The target is the bacterial ribonuclease VapC.

Target sequence: MITAVDTNVVLDLFLGESPFHAESRDKLVEAYDAGAIVICDIVYAELVPRFGDRAALDGALRELNAVVSPIDTGIAYEAGLRWTRYRRSGGTRERILPDFLIGAHAIASADRFLTRDRRFFASYFPDLTMA

Starting minibinder: SEDRAIKFLIKVIKIMIKKLEKNPGYSDDYYAVADSNMKRLKELLKEYRKESSDNKKDKKKEIKEFEKEYKKLLKRFNKLVKKRKKQ

Co-folded model of the target and the binder:
């Protein structure tokens, strides 16, 4: 079982600023128990400010058995198609493209996706299995 | 399985303690999360010990190893909390 994980779920584990800490922790424990955890380049980049240096971030990912799996042009193209549909349906969030890249990566690279924004991903990625 | 949850939580706590040892200026919320994870680990160890009372010597040895790790992490965390209070 390969679980793709969104940035906020990883941050919930380490930051204590979220009422979702315990839920995200328990879901990450289950994902760890079920097999491998993967993150894409976007998630990796979003984690960087919270770890202080690269050795700390890479060490944390290694301890969680998490692998960074890159976004390729096939994933990027699929994200672009879904982002186009979002905008044509009236979507106005200017910084939403990273979420489409993360979702497209999850479909291509994992068996399921773990995120707090289940409604958004269910709407634009109905073919994505939610963890 | 409780042993896998314990292993994972030990790994998470180690990461958090290493970050605090490197930069003790993290927020009060970060210290609170680390404390919450320490308390959850203690709860899981207590539950695992209860289940192993009916079971094999191998589980009892594994529990003792987990408890040793918990005590090491707790000592390191308490030292960090003590230093923070002096600031």
């Amino acid at each position: 079982m390969i679980t793709a994980v969104d940035t906020n779920v990883v941050l919930d584990l380490f930051l204590g600023e979220s009422p979702f800490h315990a839920e995200s922790r328990d879901k990450l424990v289950e994902a760890y128990d079920a097999g491998a955890i993967v993150i894409c380049d976007i998630v990796y980049a979003e984690l960087v400010p919270r770890f202080g240096d690269r050795a700390a971030l890479d060490g944390a990912l290694r301890e969680l058995n998490a692998v960074v799996s890159p976004i390729d042009t096939g994933i990027a193209y699929e994200a672009g198609l879904r982002w186009t549909r979002y905008r044509r349906s009236g979507g106005t969030r200017e910084r939403i493209l990273p979420d489409f890249l993360i979702g497209a990566h999850a479909i291509a690279s994992a068996d399921r996706f773990l995120t707090r924004d289940r409604r958004f991903f269910a709407s634009y990625f109905p073919d994505l299995t939610m963890a | 399985s409780e042993d896998r949850a314990i292993k994972f939580l030990i790994k998470v706590i180690k990461i958090m303690i290493k970050k605090l040892e490197k930069n003790p200026g993290y927020s009060d919320d970060y210290y609170a999360v680390a404390d919450s994870n320490m308390k959850r680990l203690k709860e899981l160890l207590k539950e695992y010990r209860k289940e192993s009372s009916d079971n094999k010597k191998d589980k009892k040895k594994e529990i003792k190893e987990f408890e040793k790790e918990y005590k090491k992490l707790l000592k390191r965390f308490n030292k960090l909390v003590k230093k923070r209070k002096k600031q």

All structures and binding effects described here are inferred by computation, not observed in experiments.

## Variant 1

What does F8I+K11I+I15V+V33L do to the starting binder?

Result: Computed binding goes down. Originally, the binder's F8 lies against target L28, V29, Y32 and L64, while the other three positions reach target F14, G16, H21, A60 and E63. The variant cannot be placed reliably, and no single substitution can be blamed.

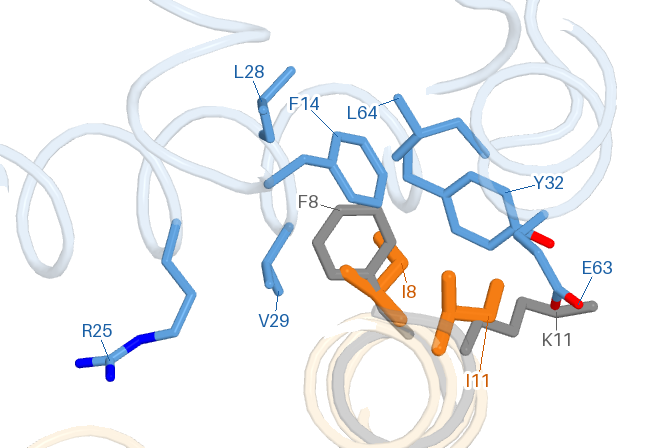
F8I+K11I near target V29, Y32, E63 and L64, with old side chains gray, new ones orange and target residues blue. Each close-up shows one of several predicted models, with close polar atoms joined by dashes; the description keeps to bonds found in a majority of the models.

## Variant 2

Binder R40 sits beside target R25, another positive residue. Does R40Y help?

Result: Predicted binding is weaker. Tyrosine removes the like-charge pairing, but no dependable binding arrangement emerges to explain the loss.

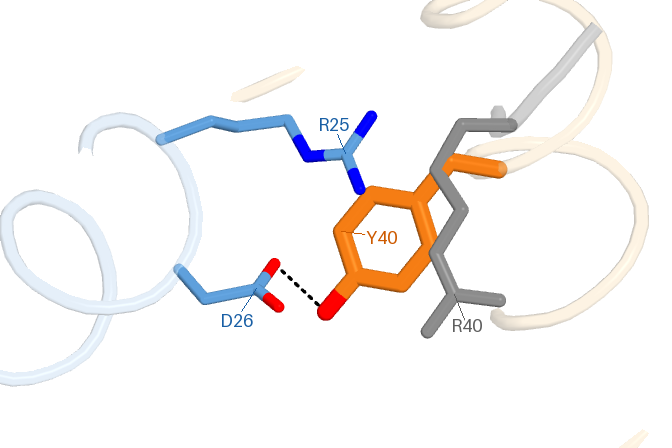
R40Y beside target R25 and D26.

## Variant 3

How does D29I, in the binder's second helix, fare?

Result: The predicted effect is negative. D29 touches target G16 and the similarly charged E17. Isoleucine might suit this polar loop poorly, though its placement is uncertain.

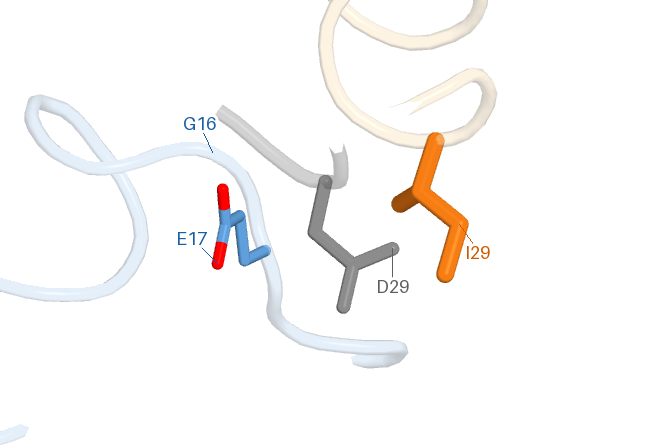
D29I beside target G16 and E17.

## Variant 4

What follows from R4E+Y26L?

Result: Computed binding is about unchanged, so the starting design remains the current lead. Binder R4 forms a salt bridge with target D33, while binder Y26 has no consistent partner. Reversing the charge should cost that bridge, and the unresolved complex leaves the tie unexplained.

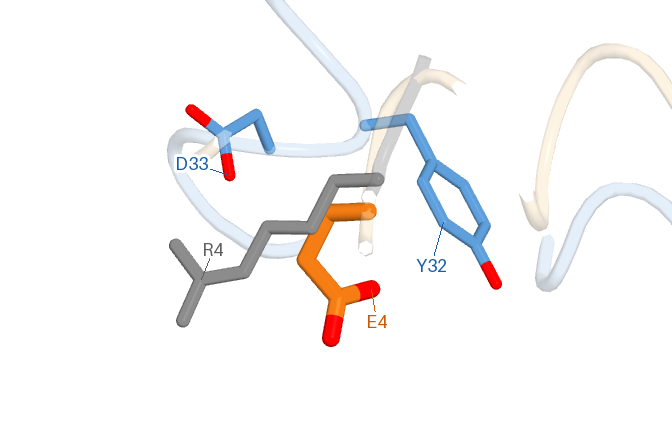
R4E near target Y32 and D33.

## Variant 5

What happens when N37D puts a negative charge on the second helix?

Result: This is expected to be a much stronger binder, and it becomes the current lead. D37 keeps asparagine's hydrogen bond to target H21, packs against that ring and adds a salt bridge to target R25. Supplying a complementary charge with almost no change in shape probably explains the gain. Elsewhere, binder K19 and S27 gain hydrogen bonds to the target's F14 backbone and E17, respectively.

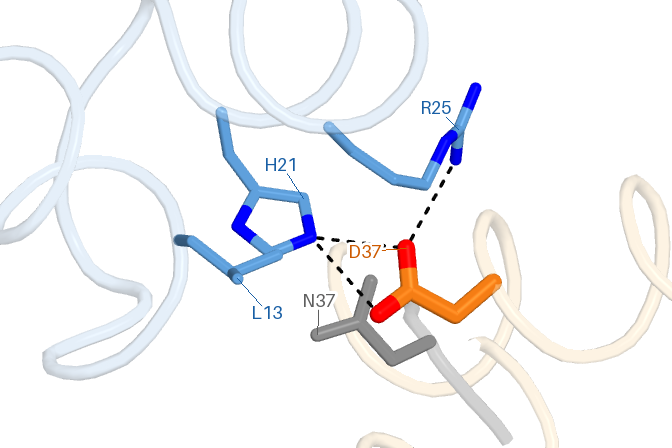
N37D with target L13, H21 and R25.

## Variant 6

With D37 in place, does S27A+S36F add anything?

Result: Predicted binding falls sharply. Binder S27 hydrogen-bonds to target E17, and binder S36 to target R25. Losing both hydroxyls, or adding a bulky ring, may be responsible, but the new geometry is uncertain.

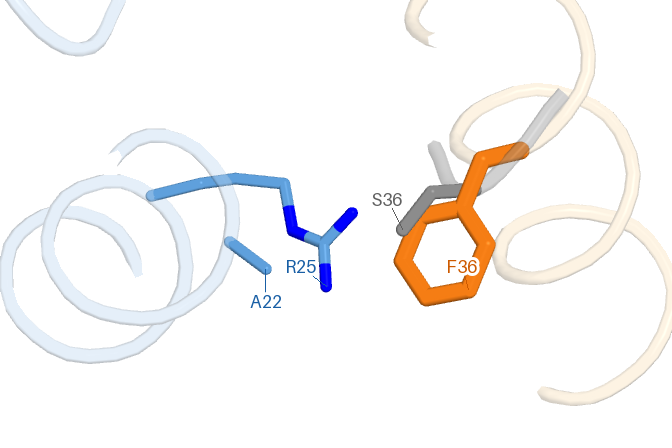
S36F near target A22 and R25.

## Variant 7

How does the first helix respond to E2K+F8Q?

Result: The variant is far less likely to bind, by the model. Binder K2 gains a salt bridge to target D33. However, binder Q8 retains only target Y32 and L64 from phenylalanine's partners, losing L28, V29 and E63. The new charge pair apparently cannot repay the lost, largely hydrophobic packing.

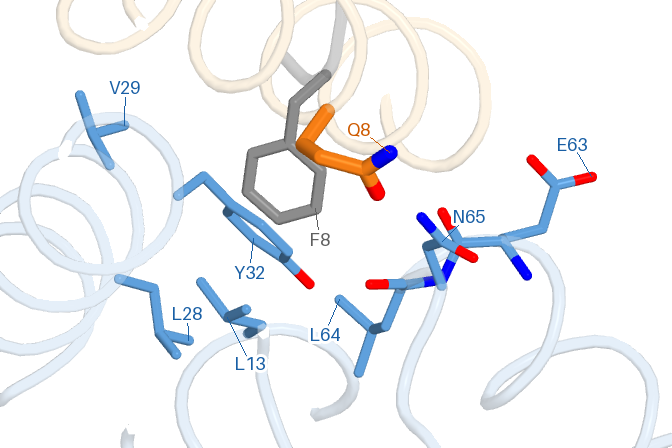
F8Q among target L28, V29, Y32 and L64.

## Variant 8

What is the effect of E2K+L9Q+K11L+D29E?

Result: Computed binding drops steeply. In the current lead, L9 rests on target R25 and K11 on target E63, while the other two positions only graze the surface. With no trustworthy structure for the variant, the cause stays open.

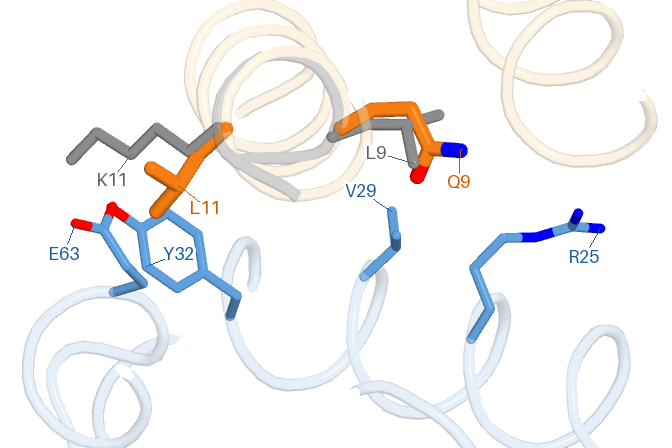
L9Q+K11L overlaid on the earlier design's pose, near target R25 and E63.

## Variant 9

Does D37G make a difference?

Result: The predicted effect is strongly negative. Glycine has no side chain to engage target H21 and R25, and it tends to destabilize helices. Either could explain why the model finds no convincing fit.

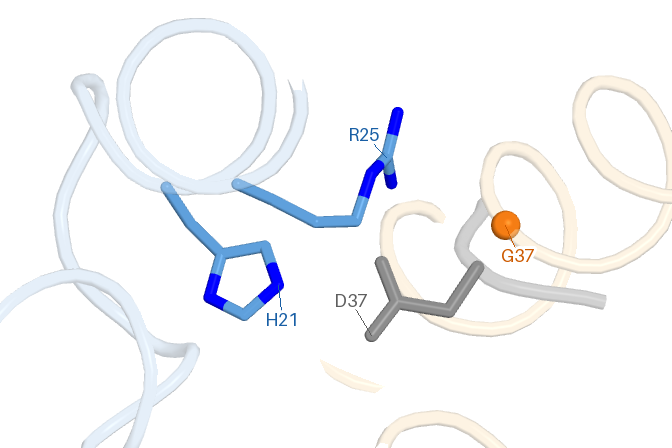
D37G opposite target H21 and R25.

## Variant 10

What comes of trading a charge for a ring with R4F?

Result: A much weaker binder is expected. Phenylalanine still contacts target Y32 and D33 but loses arginine's hydrogen bond to the Y32 backbone. Packing alone seems insufficient here, although R4E+Y26L is tolerated in the starting design.

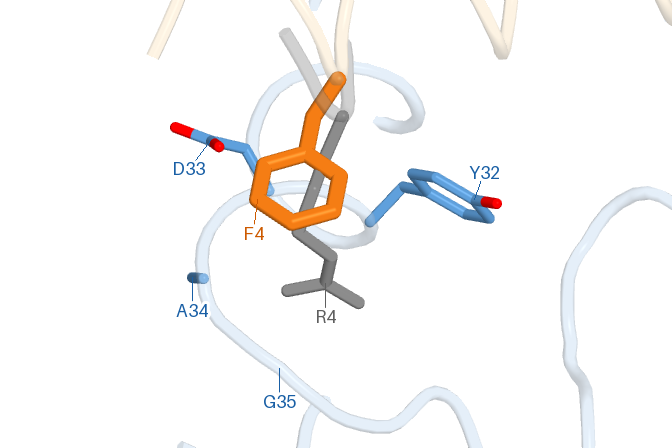
R4F beside target Y32 and D33.

## Variant 11

How does F8S+K11V compare with the current lead?

Result: Predicted binding is far weaker. Serine is probably too small and polar for the patch around target L28, V29 and L64, and valine lacks lysine's reach toward target E63. The variant has no reliable placement to confirm either idea.

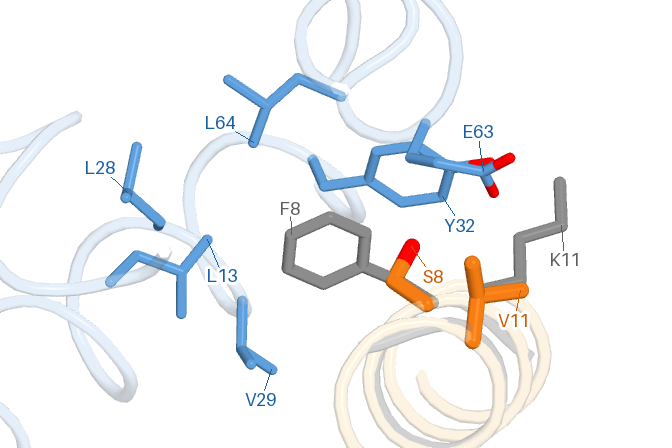
F8S+K11V overlaid on the earlier design's pose, near target L28, V29, E63 and L64.

## Variant 12

What does A5K+F8Y do?

Result: Computed binding goes up, making this the current lead. Binder Y8 preserves the ring's contacts with target L28, V29, Y32 and L64, reaches I37, and hydrogen-bonds to the L64 backbone. Binder K5 lies against target V29 and D33, which alanine only brushes. Both substitutions may contribute, and the gain comes despite lost hydrogen bonds to target F14 and E17.

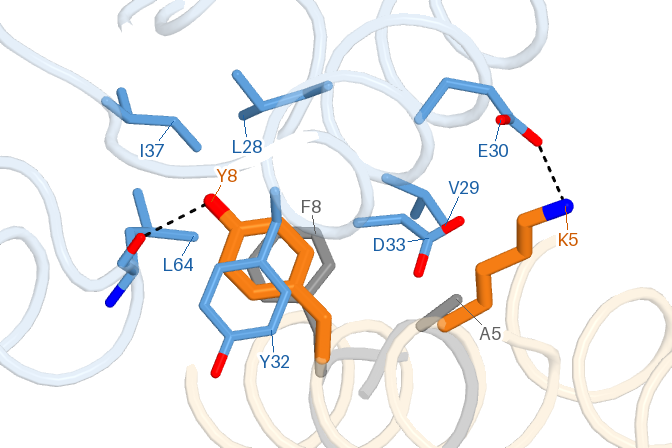
A5K+F8Y with target V29, Y32, D33, I37 and L64.

## Variant 13

Does an aromatic side chain suit the second helix in D37F?

Result: By the model, binding becomes much less likely. Phenylalanine can reproduce neither the hydrogen bond to target H21 nor the salt bridge to target R25. Its own position is unclear, but the outcome suggests that charge matters more than bulk here.

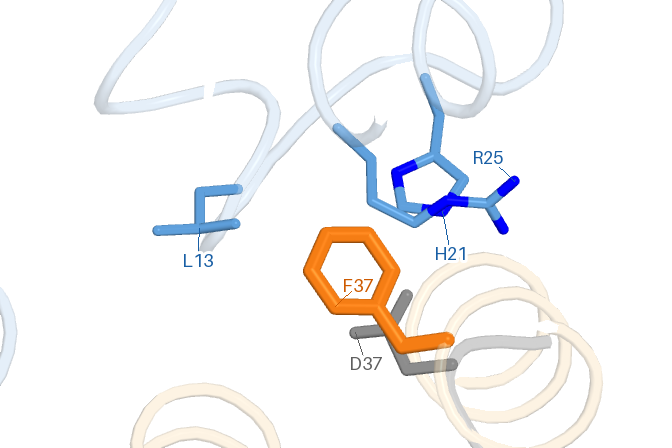
D37F near target L13, H21 and R25.

## Variant 14

What happens with Y8Q+I15M+D37I+R40Y?

Result: The predicted effect is large and negative, and the binder docks differently. Its Q8 moves to the backbone of target Y32 and D33, its M15 leaves target F14, and its I37 and Y40 settle on target V67. Removing the position 8 ring and position 37 charge together plausibly releases the original arrangement.

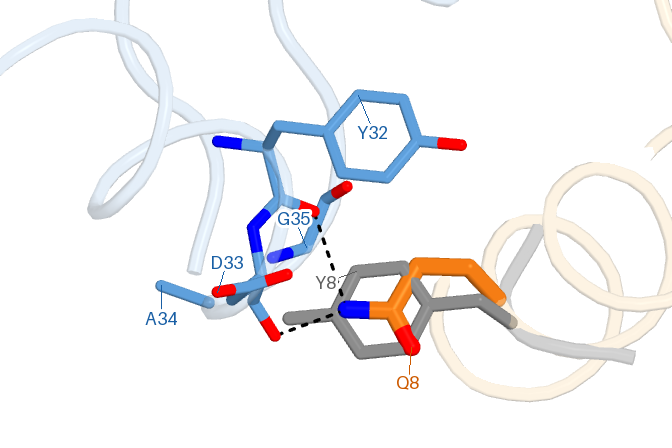
Y8Q near target Y32, D33 and G35, with the old binder overlaid on the new pose.

## Variant 15

How does K19A+Y30N+V33I+R40Q fare?

Result: Computed binding goes down substantially. Binder A19 loses a hydrogen bond to the target's R50 backbone, and binder Q40 loses a salt bridge to target D26. Binder N30 trades packing on target L15 and G16 for a hydrogen bond to the F14 backbone, while binder I33 keeps valine's partners. Several losses may be adding up.

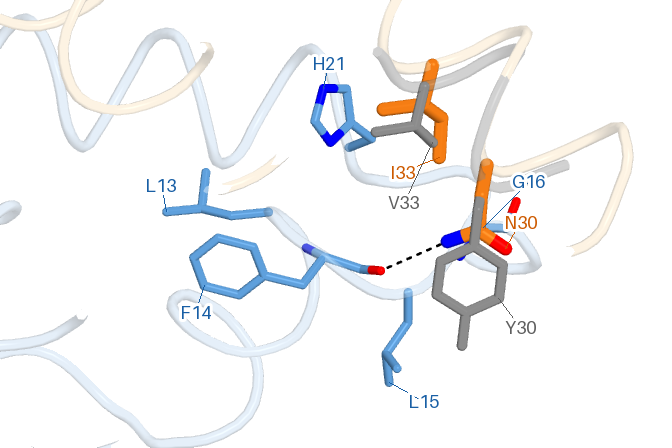
Y30N+V33I near target F14, L15, G16 and H21.

## Variant 16

What do the small trims in Y8F+I15V change?

Result: Predicted binding is weaker. Binder F8 gives up target I37 and the hydrogen bond to the L64 backbone. Binder V15 keeps target F14, A60 and E63 but no longer reaches L64. This fits a useful role for the tyrosine hydroxyl without isolating it.

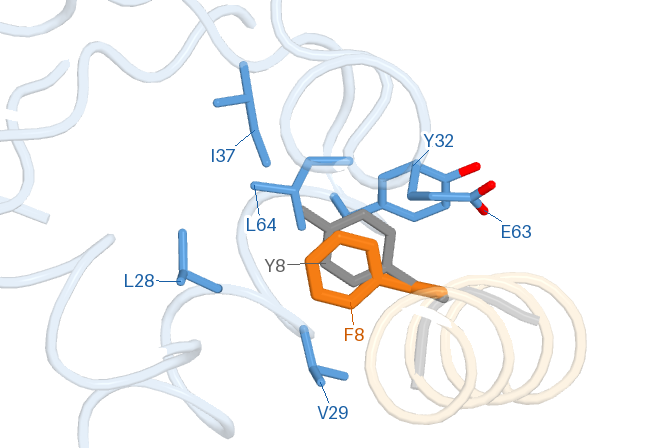
Y8F among target Y32, I37 and L64.

## Variant 17

What does V33I do on its own?

Result: It is expected to give a weaker binder. Valine touches target G16 and H21, whereas isoleucine touches only H21, and binder D29 also loses contact with G16. The extra carbon may hinder a close fit against this target loop.

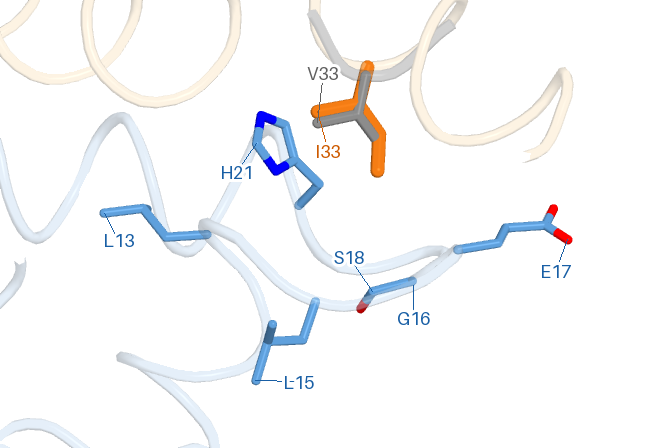
V33I beside target G16, E17 and H21.

## Variant 18

What is the outcome of K7E+I15V+M16L+R40Y?

Result: The predicted effect is positive, and these substitutions are kept. Binder E7 packs against and hydrogen-bonds to target Y32, where lysine has no lasting contact. Binder V15 and L16 preserve their predecessors' contacts, including target F14. Binder Y40 stays on target R25 without the like charge, though the bridge to target D26 is lost. Binder K11 also gains a salt bridge to target E63.

No substitution can take sole credit. R40Y alone weakens predicted binding in the starting design, so it either depends on its surroundings or is offset by its companions.

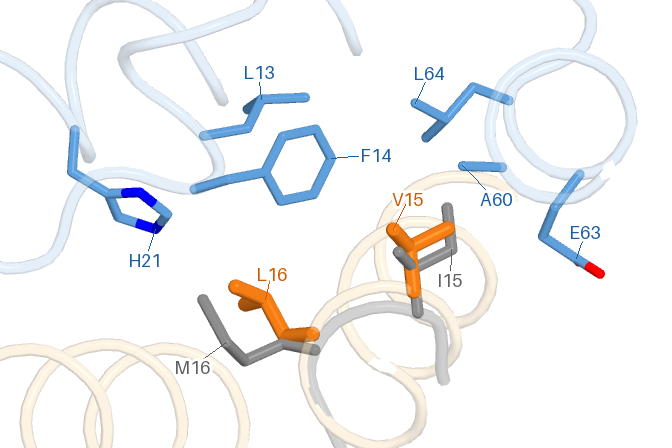
I15V+M16L near target F14, A60, E63 and L64.

## What the predictions favor

The best design carries A5K+K7E+F8Y+I15V+M16L+N37D+R40Y and is expected to be a much stronger binder than the start, with a confidently modelled interface.

Final sequence: SEDRKIEYLIKVIKVLIKKLEKNPGYSDDYYAVADSDMKYLKELLKEYRKESSDNKKDKKKEIKEFEKEYKKLLKRFNKLVKKRKKQ

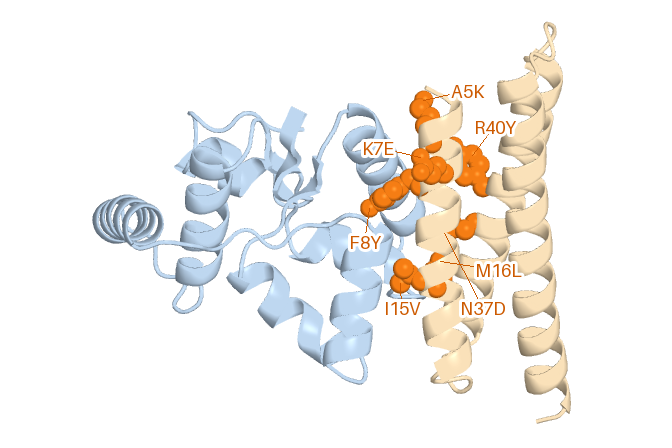
The final complex, with the target pale blue, the binder pale orange and side chains that differ from the start as orange spheres.

The predictions favor two main anchors on the binder. Position 8 suits an aromatic ring, apparently best as tyrosine, which covers target L28, V29, Y32, I37 and L64 and bonds to the L64 backbone. Position 37 suits aspartate facing target H21 and R25, the clearest gain from a single substitution.

Around these anchors, the favored binder has aliphatic residues at 15 and 16 against target F14, and a compact valine at 33 beside target G16. Its R4, E7 and K11 make polar contacts with target Y32, D33 and E63.

The predictions discourage small or nonaromatic polar residues at binder position 8, glycine or hydrophobic residues at 37, phenylalanine at 4 and isoleucine at 33. They also caution against assuming that removing a like-charge pair is enough to improve binding.